# A nanobody against Rothia acyl carrier protein

A phenylalanine projecting from a helix was the only aromatic residue in the site that this nanobody covered on the acyl carrier protein of Rothia. Nothing was measured: a model predicted every structure and every change in binding.

Target sequence: MTETPVNTASLEEFVTQQVIDMGVPASTVKLDAKIDSMGLDSLDVVELTQAVKKQLMIPVKPKDFENAATLQDAVDVIREKAQEK

Starting nanobody: EVQLVESGGGVVQPGGSLRLSCAASGFTVSGNILYWYRQAAGIERELIASIIDDGKTRYVDSVKGRFTISRDNSENTMYLQMNSLRAEDTGLYYCAKLIFLGADEYSYGGGHYIVWGQGTLVTVSS

The two are predicted to dock like this:
């Protein structure tokens, strides 16, 4: 499997950059990191959902992330919601 | 250097079709989040469609079912197929790419911006 370059604008990089923009130190933001270990709370999840809805038109809700343990889990939720119905 | 060049605009009658092209350089279309925007005279540029890196697409309601994004990775080009065109679709159409600001990975905590092409004009008129 070929890894995506860090400077691409994939969904993984979009979500990573949003978390950094919310104030999490960039060195601690990893896709395999647990969301609560980065100091993100339920209000931060609301902020993430707003960015995804506004910038990508993907209809996520905070409840969609209730079972997401890691940042990669959150990305996977967004990818699933990106599927057009 | 990231560059986007739109083409394929023209004059078409209501109900007609056009296919716009967005030729990309400096990045691959398949690995990136890309957008189509349009701008009518006197109005702010509006987001009308997006495609994420795995190919999933989203559209605003006003174009849904009439417009379709596609990509040709061998030509490194994104397309917008526009069907059932209406006078309200008249405007300058831009493709756009999301750029993240940072010298390495995520160390800056920087933001992002959008790179635009120069646009291609679509006129829907009798």
């Amino acid at each position: 499997m070929t890894e995506t370059p860090v400077n691409t604008a994939s969904l993984e990089e979009f979500v990573t950059q949003q978390v950094i923009d919310m104030g999490v130190p960039a060195s601690t933001v990893k896709l395999d990191a647990k969301i609560d270990s980065m100091g993100l709370d339920s209000l931060d999840v609301v902020e993430l959902t707003q960015a995804v809805k506004k910038q990508l038109m993907i209809p996520v809700k905070p409840k969609d992330f209730e079972n997401a343990a890691t940042l990669q889990d959150a990305v996977d939720v967004i990818r699933e919601k990106a599927q057009e119905k | 250097e990231v560059q986007l060049v739109e083409s394929g605009g023209g004059v078409v009658q209501p109900g007609g079709s056009l296919r716009l092209s967005c030729a990309a350089s400096g990045f691959t279309v398949s690995g990136n989040i890309l957008y189509w925007y349009r701008q009518a005279a006197g109005i702010e540029r509006e987001l009308i469609a997006s495609i994420i890196d795995d190919g999933k697409t989203r559209y605003v309601d006003s174009v849904k079912g009439r417009f379709t994004i596609s990509r040709d990775n061998s030509e490194n080009t994104m397309y917008l197929q526009m069907n059932s065109l209406r006078a309200e679709d008249t405007g300058l159409y831009y493709c756009a790419k999301l750029i993240f600001l940072g010298a390495d990975e995520y160390s800056y905590g920087g933001g992002h911006y959008i790179v635009w092409g120069q646009g291609t004009l679509v006129t829907v008129s009798s």

Both chains are numbered sequentially, without an antibody numbering scheme. At the start, binder Ile33, Leu98 and Phe100 surrounded that phenylalanine, target Phe14, while binder Asp53 and Asp54 paired with target Arg79. Each round made substitutions in the binder and was judged against the parent sequence, the best design so far.

## Round 1: isoleucine 33 to valine

Ile33 in CDR1 shared a backbone hydrogen bond with target Ala9 and lay against it, Ser10, Phe14 and Leu56. Valine was predicted to weaken binding greatly, and no reliable complex emerged. Being one carbon shorter, it probably underfilled this largely hydrophobic patch.

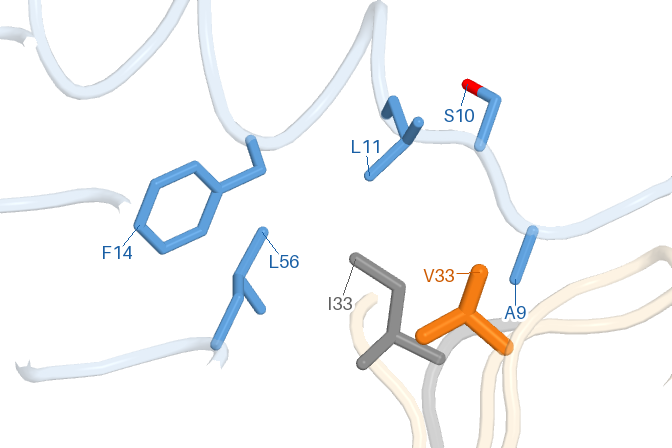
Isoleucine 33 (gray) to valine (orange), with target Ala9, Phe14 and Leu56 in blue. Dashes in these pictures mark polar contacts in a single prediction; some don't hold up in repeat predictions, and the text doesn't count them.

## Round 2: lysine 56 to serine

Lys56 in CDR2 rested on target Ala82 and Gln83. The serine variant far outperformed the start in silico and became the parent sequence.

Ser56 touched only target Ala82, and binder Arg58 left target Pro59. However, binder Asp54 gained a hydrogen bond to target Gln83, while binder Tyr35 and Arg58 bonded to the target backbone at Gln55 and Ala82, respectively. Removing a long, positive side chain near target Arg79 may have let the surfaces settle together.

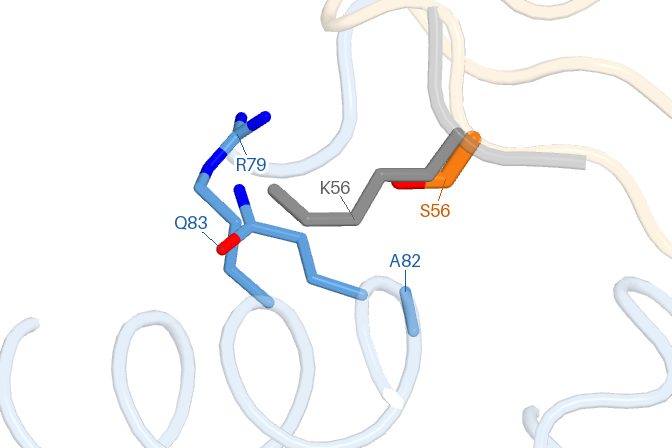
Lysine 56 to serine, beside target Arg79, Ala82 and Gln83.

## Round 3: aspartate 54 to tryptophan

Asp54 formed a salt bridge with target Arg79 and a hydrogen bond with Gln83. The calculation strongly disfavored tryptophan and could not place the binder with confidence. A bulky, neutral ring presumably sacrificed the charge pairing and crowded the helix.

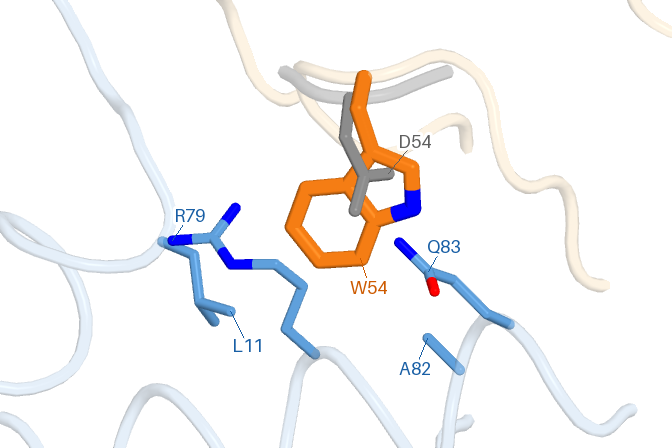
Aspartate 54 to tryptophan, near target Arg79 and Gln83.

## Round 4: arginine 58 to lysine, serine 107 to alanine

Arg58 hydrogen-bonded to the target backbone at Met57, Lys81, Ala82 and Glu84, while Ser107 in CDR3 grazed target Ala26. Predicted binding hardly changed, and neither substitution was kept. Lys58 lay against target Met57, Ile58 and Ala82 and retained the Glu84 bond; binder Ala107 had no lasting contact. Arginine's full network therefore seemed dispensable.

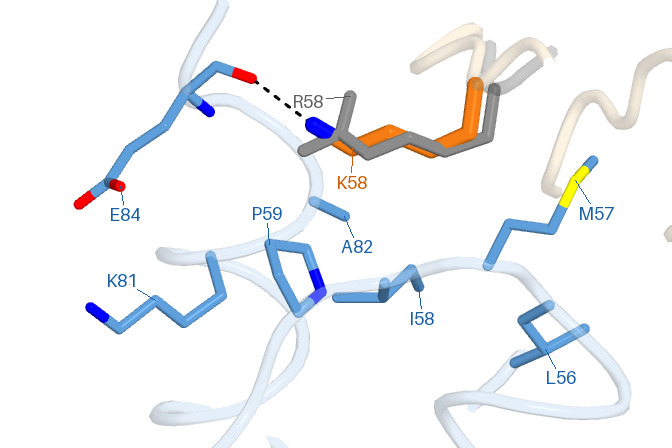
Arginine 58 to lysine, among target Met57, Ile58, Ala82 and Glu84.

## Round 5: isoleucine 99 to glutamine, tyrosine 108 to serine

In CDR3, Ile99 brushed target Asn7 and Tyr108 leaned on target Pro25. The predicted effect was neutral, so the parent sequence stood. Gln99 remained marginal, Ser108 lost contact, and binder Lys97 gave up its bond to target Asn7. These peripheral interactions apparently contributed little.

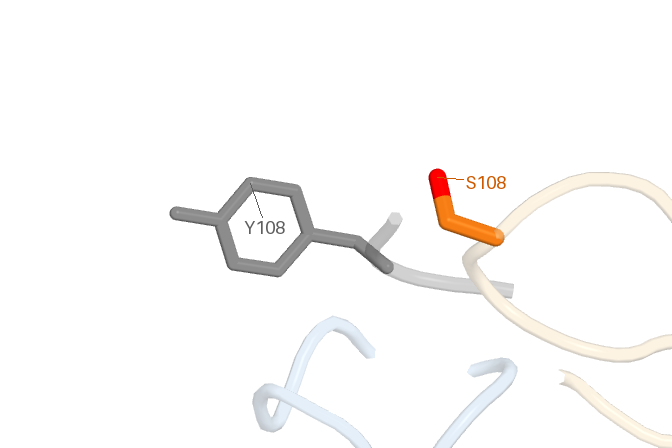
Tyrosine 108 to serine, with the old binder laid onto the new pose and no target residue near enough to draw.

## Round 6: serine 56 to leucine, lysine 97 to phenylalanine

Ser56 sat against target Ala82, and Lys97 hydrogen-bonded to the backbone of target Asn7. This variant was predicted to bind far more weakly.

Leu56 reached target Ala82 and Gln83, and Phe97 met target Val6, but the hydrogen bonds to target Gln55, Lys81 and Gln83 disappeared. Renewed bulk at position 56 may have undone the gains of round 2, although the phenylalanine could also have been responsible.

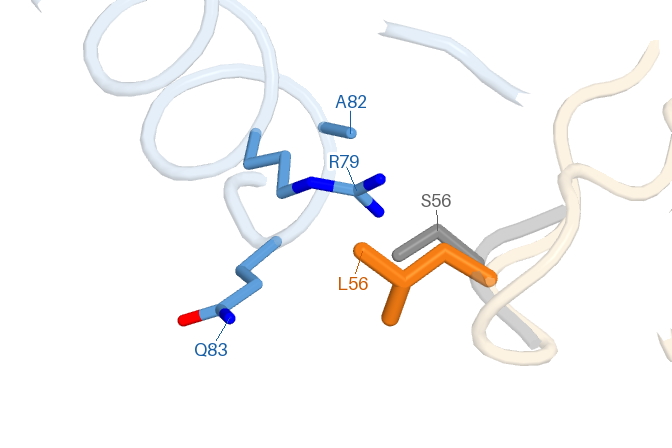
Serine 56 to leucine, beside target Arg79, Ala82 and Gln83.

## Round 7: glycine 102 to aspartate

Gly102 in CDR3 scarcely reached target Gln17. Aspartate left predicted binding about the same and was not adopted. It contacted target Thr4 and Val6, with a backbone hydrogen bond to Thr4. Contacts so near the target's N-terminus may have been too mobile to help.

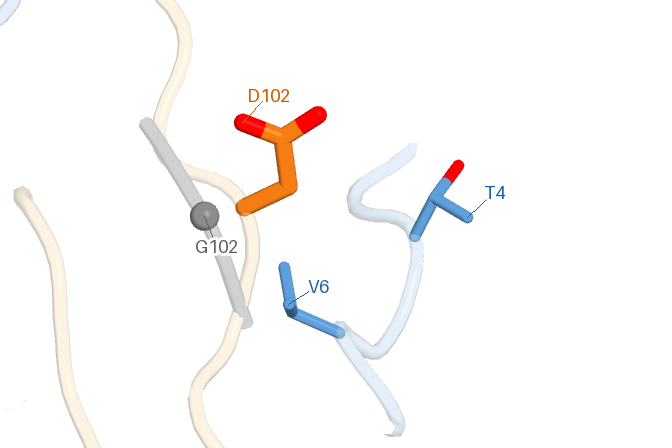
Glycine 102 to aspartate, with target Thr4 and Val6.

## Round 8: lysine 97 to threonine, glycine 109 to phenylalanine

Lys97 bonded to the backbone of target Asn7, and Gly109 skimmed target Ile20. The variant roughly matched the parent sequence in silico and was set aside. Neither new residue held a steady contact, suggesting that losing the lysine's bond did not by itself explain round 6.

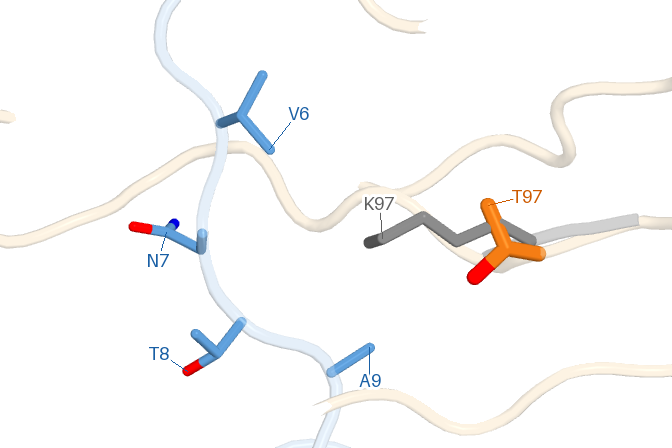
Lysine 97 to threonine, near target Val6 through Ala9.

## Round 9: glycine 102 to histidine, alanine 103 to leucine

Gly102 and Ala103 made glancing contacts with target Gln17 and Ala26, respectively. The calculation showed no clear preference, and the parent sequence remained. His102 engaged target Thr4 and Val6, Leu103 met target Met1, and neighboring CDR3 residues found new partners, but binder Tyr35 lost its hydrogen bond. Gains and losses may have canceled.

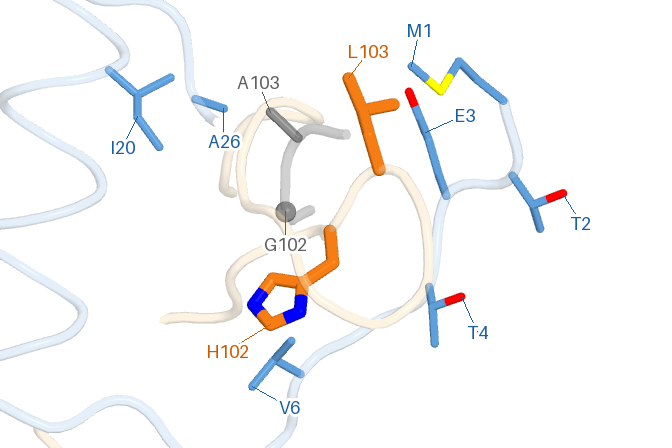
Glycine 102 to histidine and alanine 103 to leucine, with target Met1, Thr4 and Val6.

## Round 10: tyrosine 35 to lysine, glycine 111 to glutamate

Tyr35 bonded to the backbone of target Gln55 and covered Leu56, while Gly111 lightly touched target Gln17 and Asp21. The predicted effect was strongly negative, with no dependable binding geometry. Losing the aromatic ring, or bringing a negative charge near target Asp21, could each have been responsible.

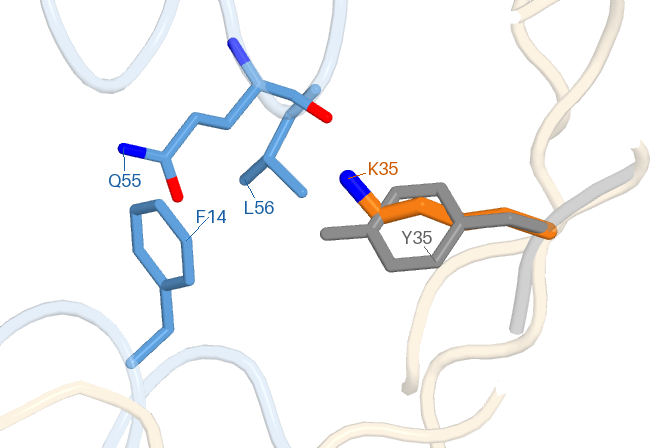
Tyrosine 35 to lysine, with the variant laid onto the earlier pose beside target Phe14, Gln55 and Leu56.

## Round 11: glycine 102 to arginine

Gly102 still lay just within reach of target Gln17. Arginine made no appreciable difference to predicted binding and was dropped. It only grazed target Glu3. Tolerance of either charge suggested that this position lay outside the core interface.

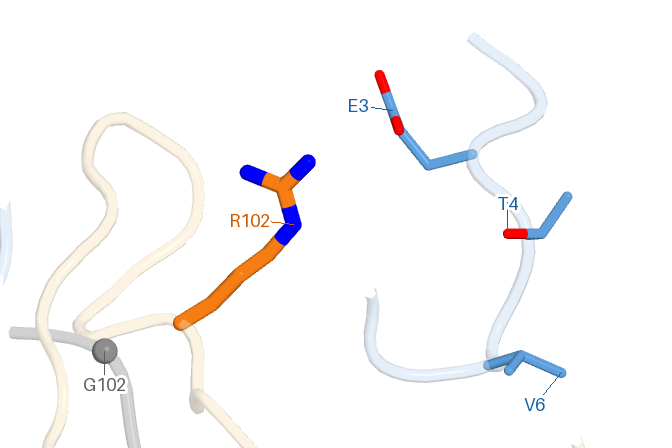
Glycine 102 to arginine, near target Glu3, Thr4 and Val6.

## Round 12: glutamate 105 to histidine, tyrosine 108 to asparagine

Glu105 brushed target Ser27, and Tyr108 rested on target Pro25. Computed binding stayed level, leaving the parent sequence in place. His105 found no stable partner, and Asn108 only skirted target Ile20 and Ala26. This stretch of CDR3 again appeared to bear little load.

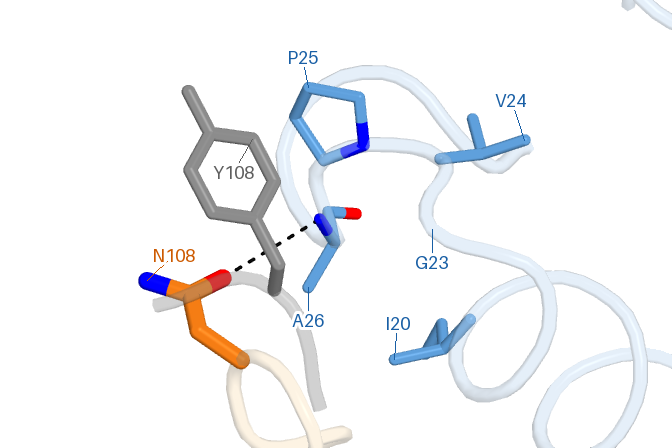
Tyrosine 108 to asparagine, near target Ile20, Pro25 and Ala26.

## Round 13: isoleucine 99 to serine, isoleucine 114 to arginine

Ile99 grazed target Asn7, and binder Ile114 had no regular contact. Together the substitutions were predicted to strengthen binding, and both were carried forward.

Ser99 made no steady contact and Arg114 only just reached target Gln55. Elsewhere, binder Leu98 gained contact with target Ala9, and binder His112 hydrogen-bonded to target Gln55. The benefit may have come indirectly, from a repositioned CDR3.

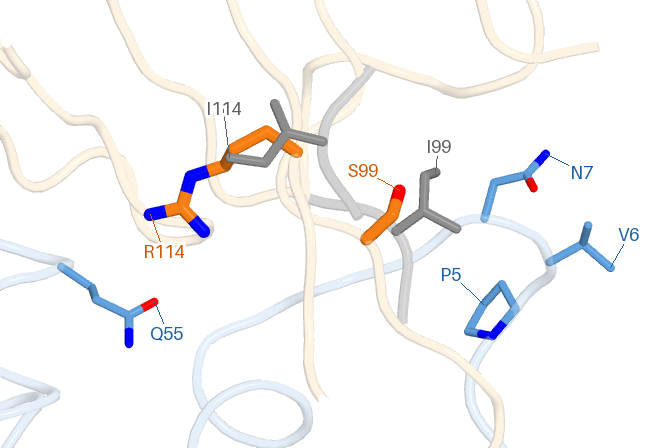
Isoleucine 99 to serine and isoleucine 114 to arginine, with target Asn7 and Gln55.

## Round 14: glycine 31 to asparagine, serine 50 to tyrosine

Gly31 skimmed target Thr8 through Ser10, and Ser50 hydrogen-bonded to the backbone of target Leu56. The variant underperformed severely in silico and yielded no trustworthy complex. Both substitutions added bulk close to the target, so either may have obstructed its approach.

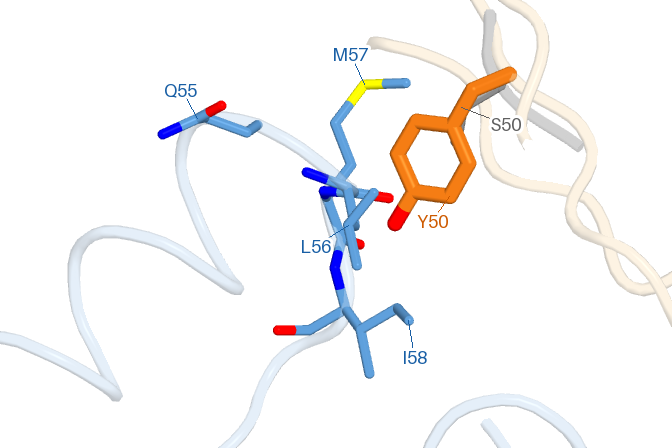
Serine 50 to tyrosine, with the variant laid onto the earlier pose beside target Gln55 through Ile58.

## Round 15: isoleucine 33 to serine, lysine 97 to isoleucine

Ile33 nestled against target Ser10, Phe14 and Leu56, while Lys97 bonded to target Asn7. The pair was heavily disfavored by the calculation, which left the binder's placement uncertain. Rounds 1 and 8 pointed to lost hydrophobic packing at position 33 as the likelier cause, without proving it.

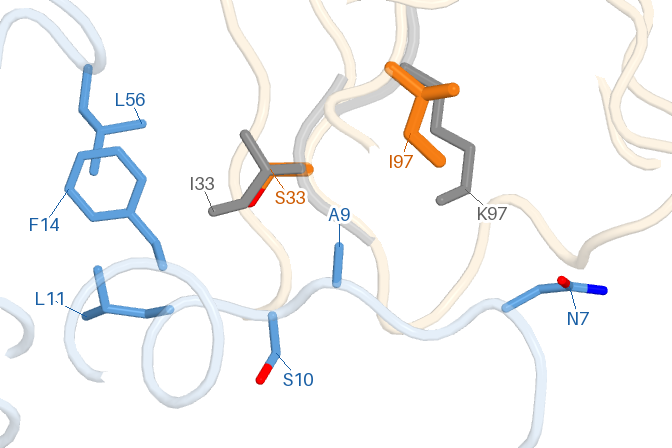
Isoleucine 33 to serine and lysine 97 to isoleucine, laid onto the earlier pose near target Asn7, Phe14 and Leu56.

## Round 16: arginine 58 to glutamine, glycine 110 to asparagine

Arg58 bridged the target backbone at Met57, Lys81, Ala82 and Glu84, and Gly110 brushed target Asp21. The variant was predicted to bind more tightly and became the parent sequence.

Gln58 lay against target Met57 and Ile58 and kept the Ala82 bond, while Asn110 stayed marginal. Binder His112 traded its bond with target Gln55 for one to the backbone of target Phe14, and pressed against Phe14 and Gln17. That closer fit to the helix may explain the gain, but neither substitution was tested alone.

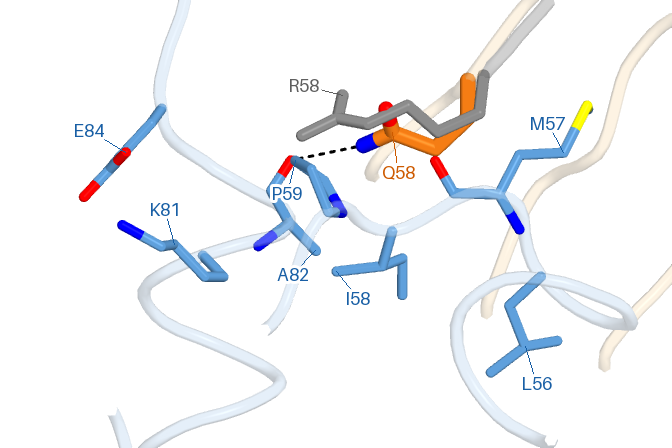
Arginine 58 to glutamine, among target Met57, Ile58 and Ala82.

## Round 17: arginine 114 to threonine

Arg114 by now hydrogen-bonded to target Gln55. Threonine was predicted to weaken binding and was rejected. It held no steady contact, and binder His112 lost its grip on target Phe14 and Gln18. Arginine's reach probably helped steady this end of CDR3.

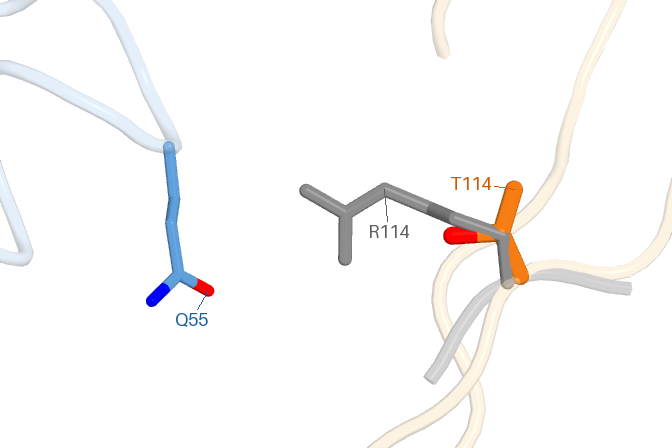
Arginine 114 to threonine, with target Gln55.

## What the target wants from a binder

The round 16 design was the best overall, predicted to bind far more tightly than the start. It differed by carrying Ser56, Gln58, Ser99, Asn110 and Arg114.

Final nanobody: EVQLVESGGGVVQPGGSLRLSCAASGFTVSGNILYWYRQAAGIERELIASIIDDGSTQYVDSVKGRFTISRDNSENTMYLQMNSLRAEDTGLYYCAKLSFLGADEYSYGNGHYRVWGQGTLVTVSS

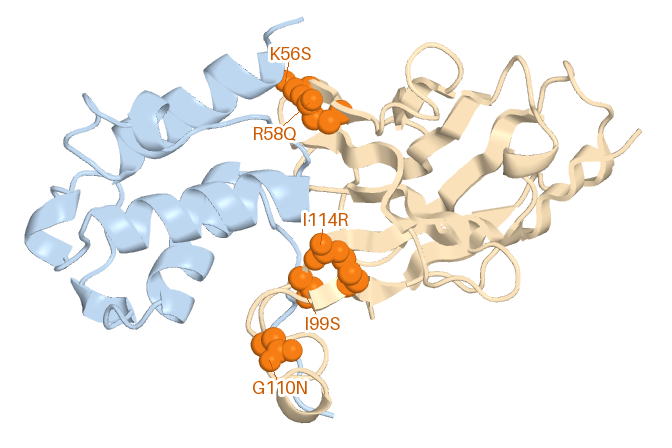
The final complex, with the target pale blue, the binder pale orange and side chains that differ from the start as orange spheres.

The predictions favored hydrophobic cover for target Phe14 and Leu56, with isoleucine at binder position 33 and probably tyrosine at 35. Binder Leu98 and Phe100 completed that cover but were never varied. Around it, the preferred binder residues were polar: aspartate at 54 facing target Arg79, a small serine at 56, and arginine at 114 reaching target Gln55, with binder His112 seated against the helix. Glutamine at 58 was favored in combination with asparagine at 110.

The calculations argued against shortening residues 33 or 114, placing a bulky neutral group at 54 and, less certainly, enlarging the small residues at 31, 50 or 56. Substitutions tried between binder positions 102 and 109 brought no predicted gain, even when they added contacts.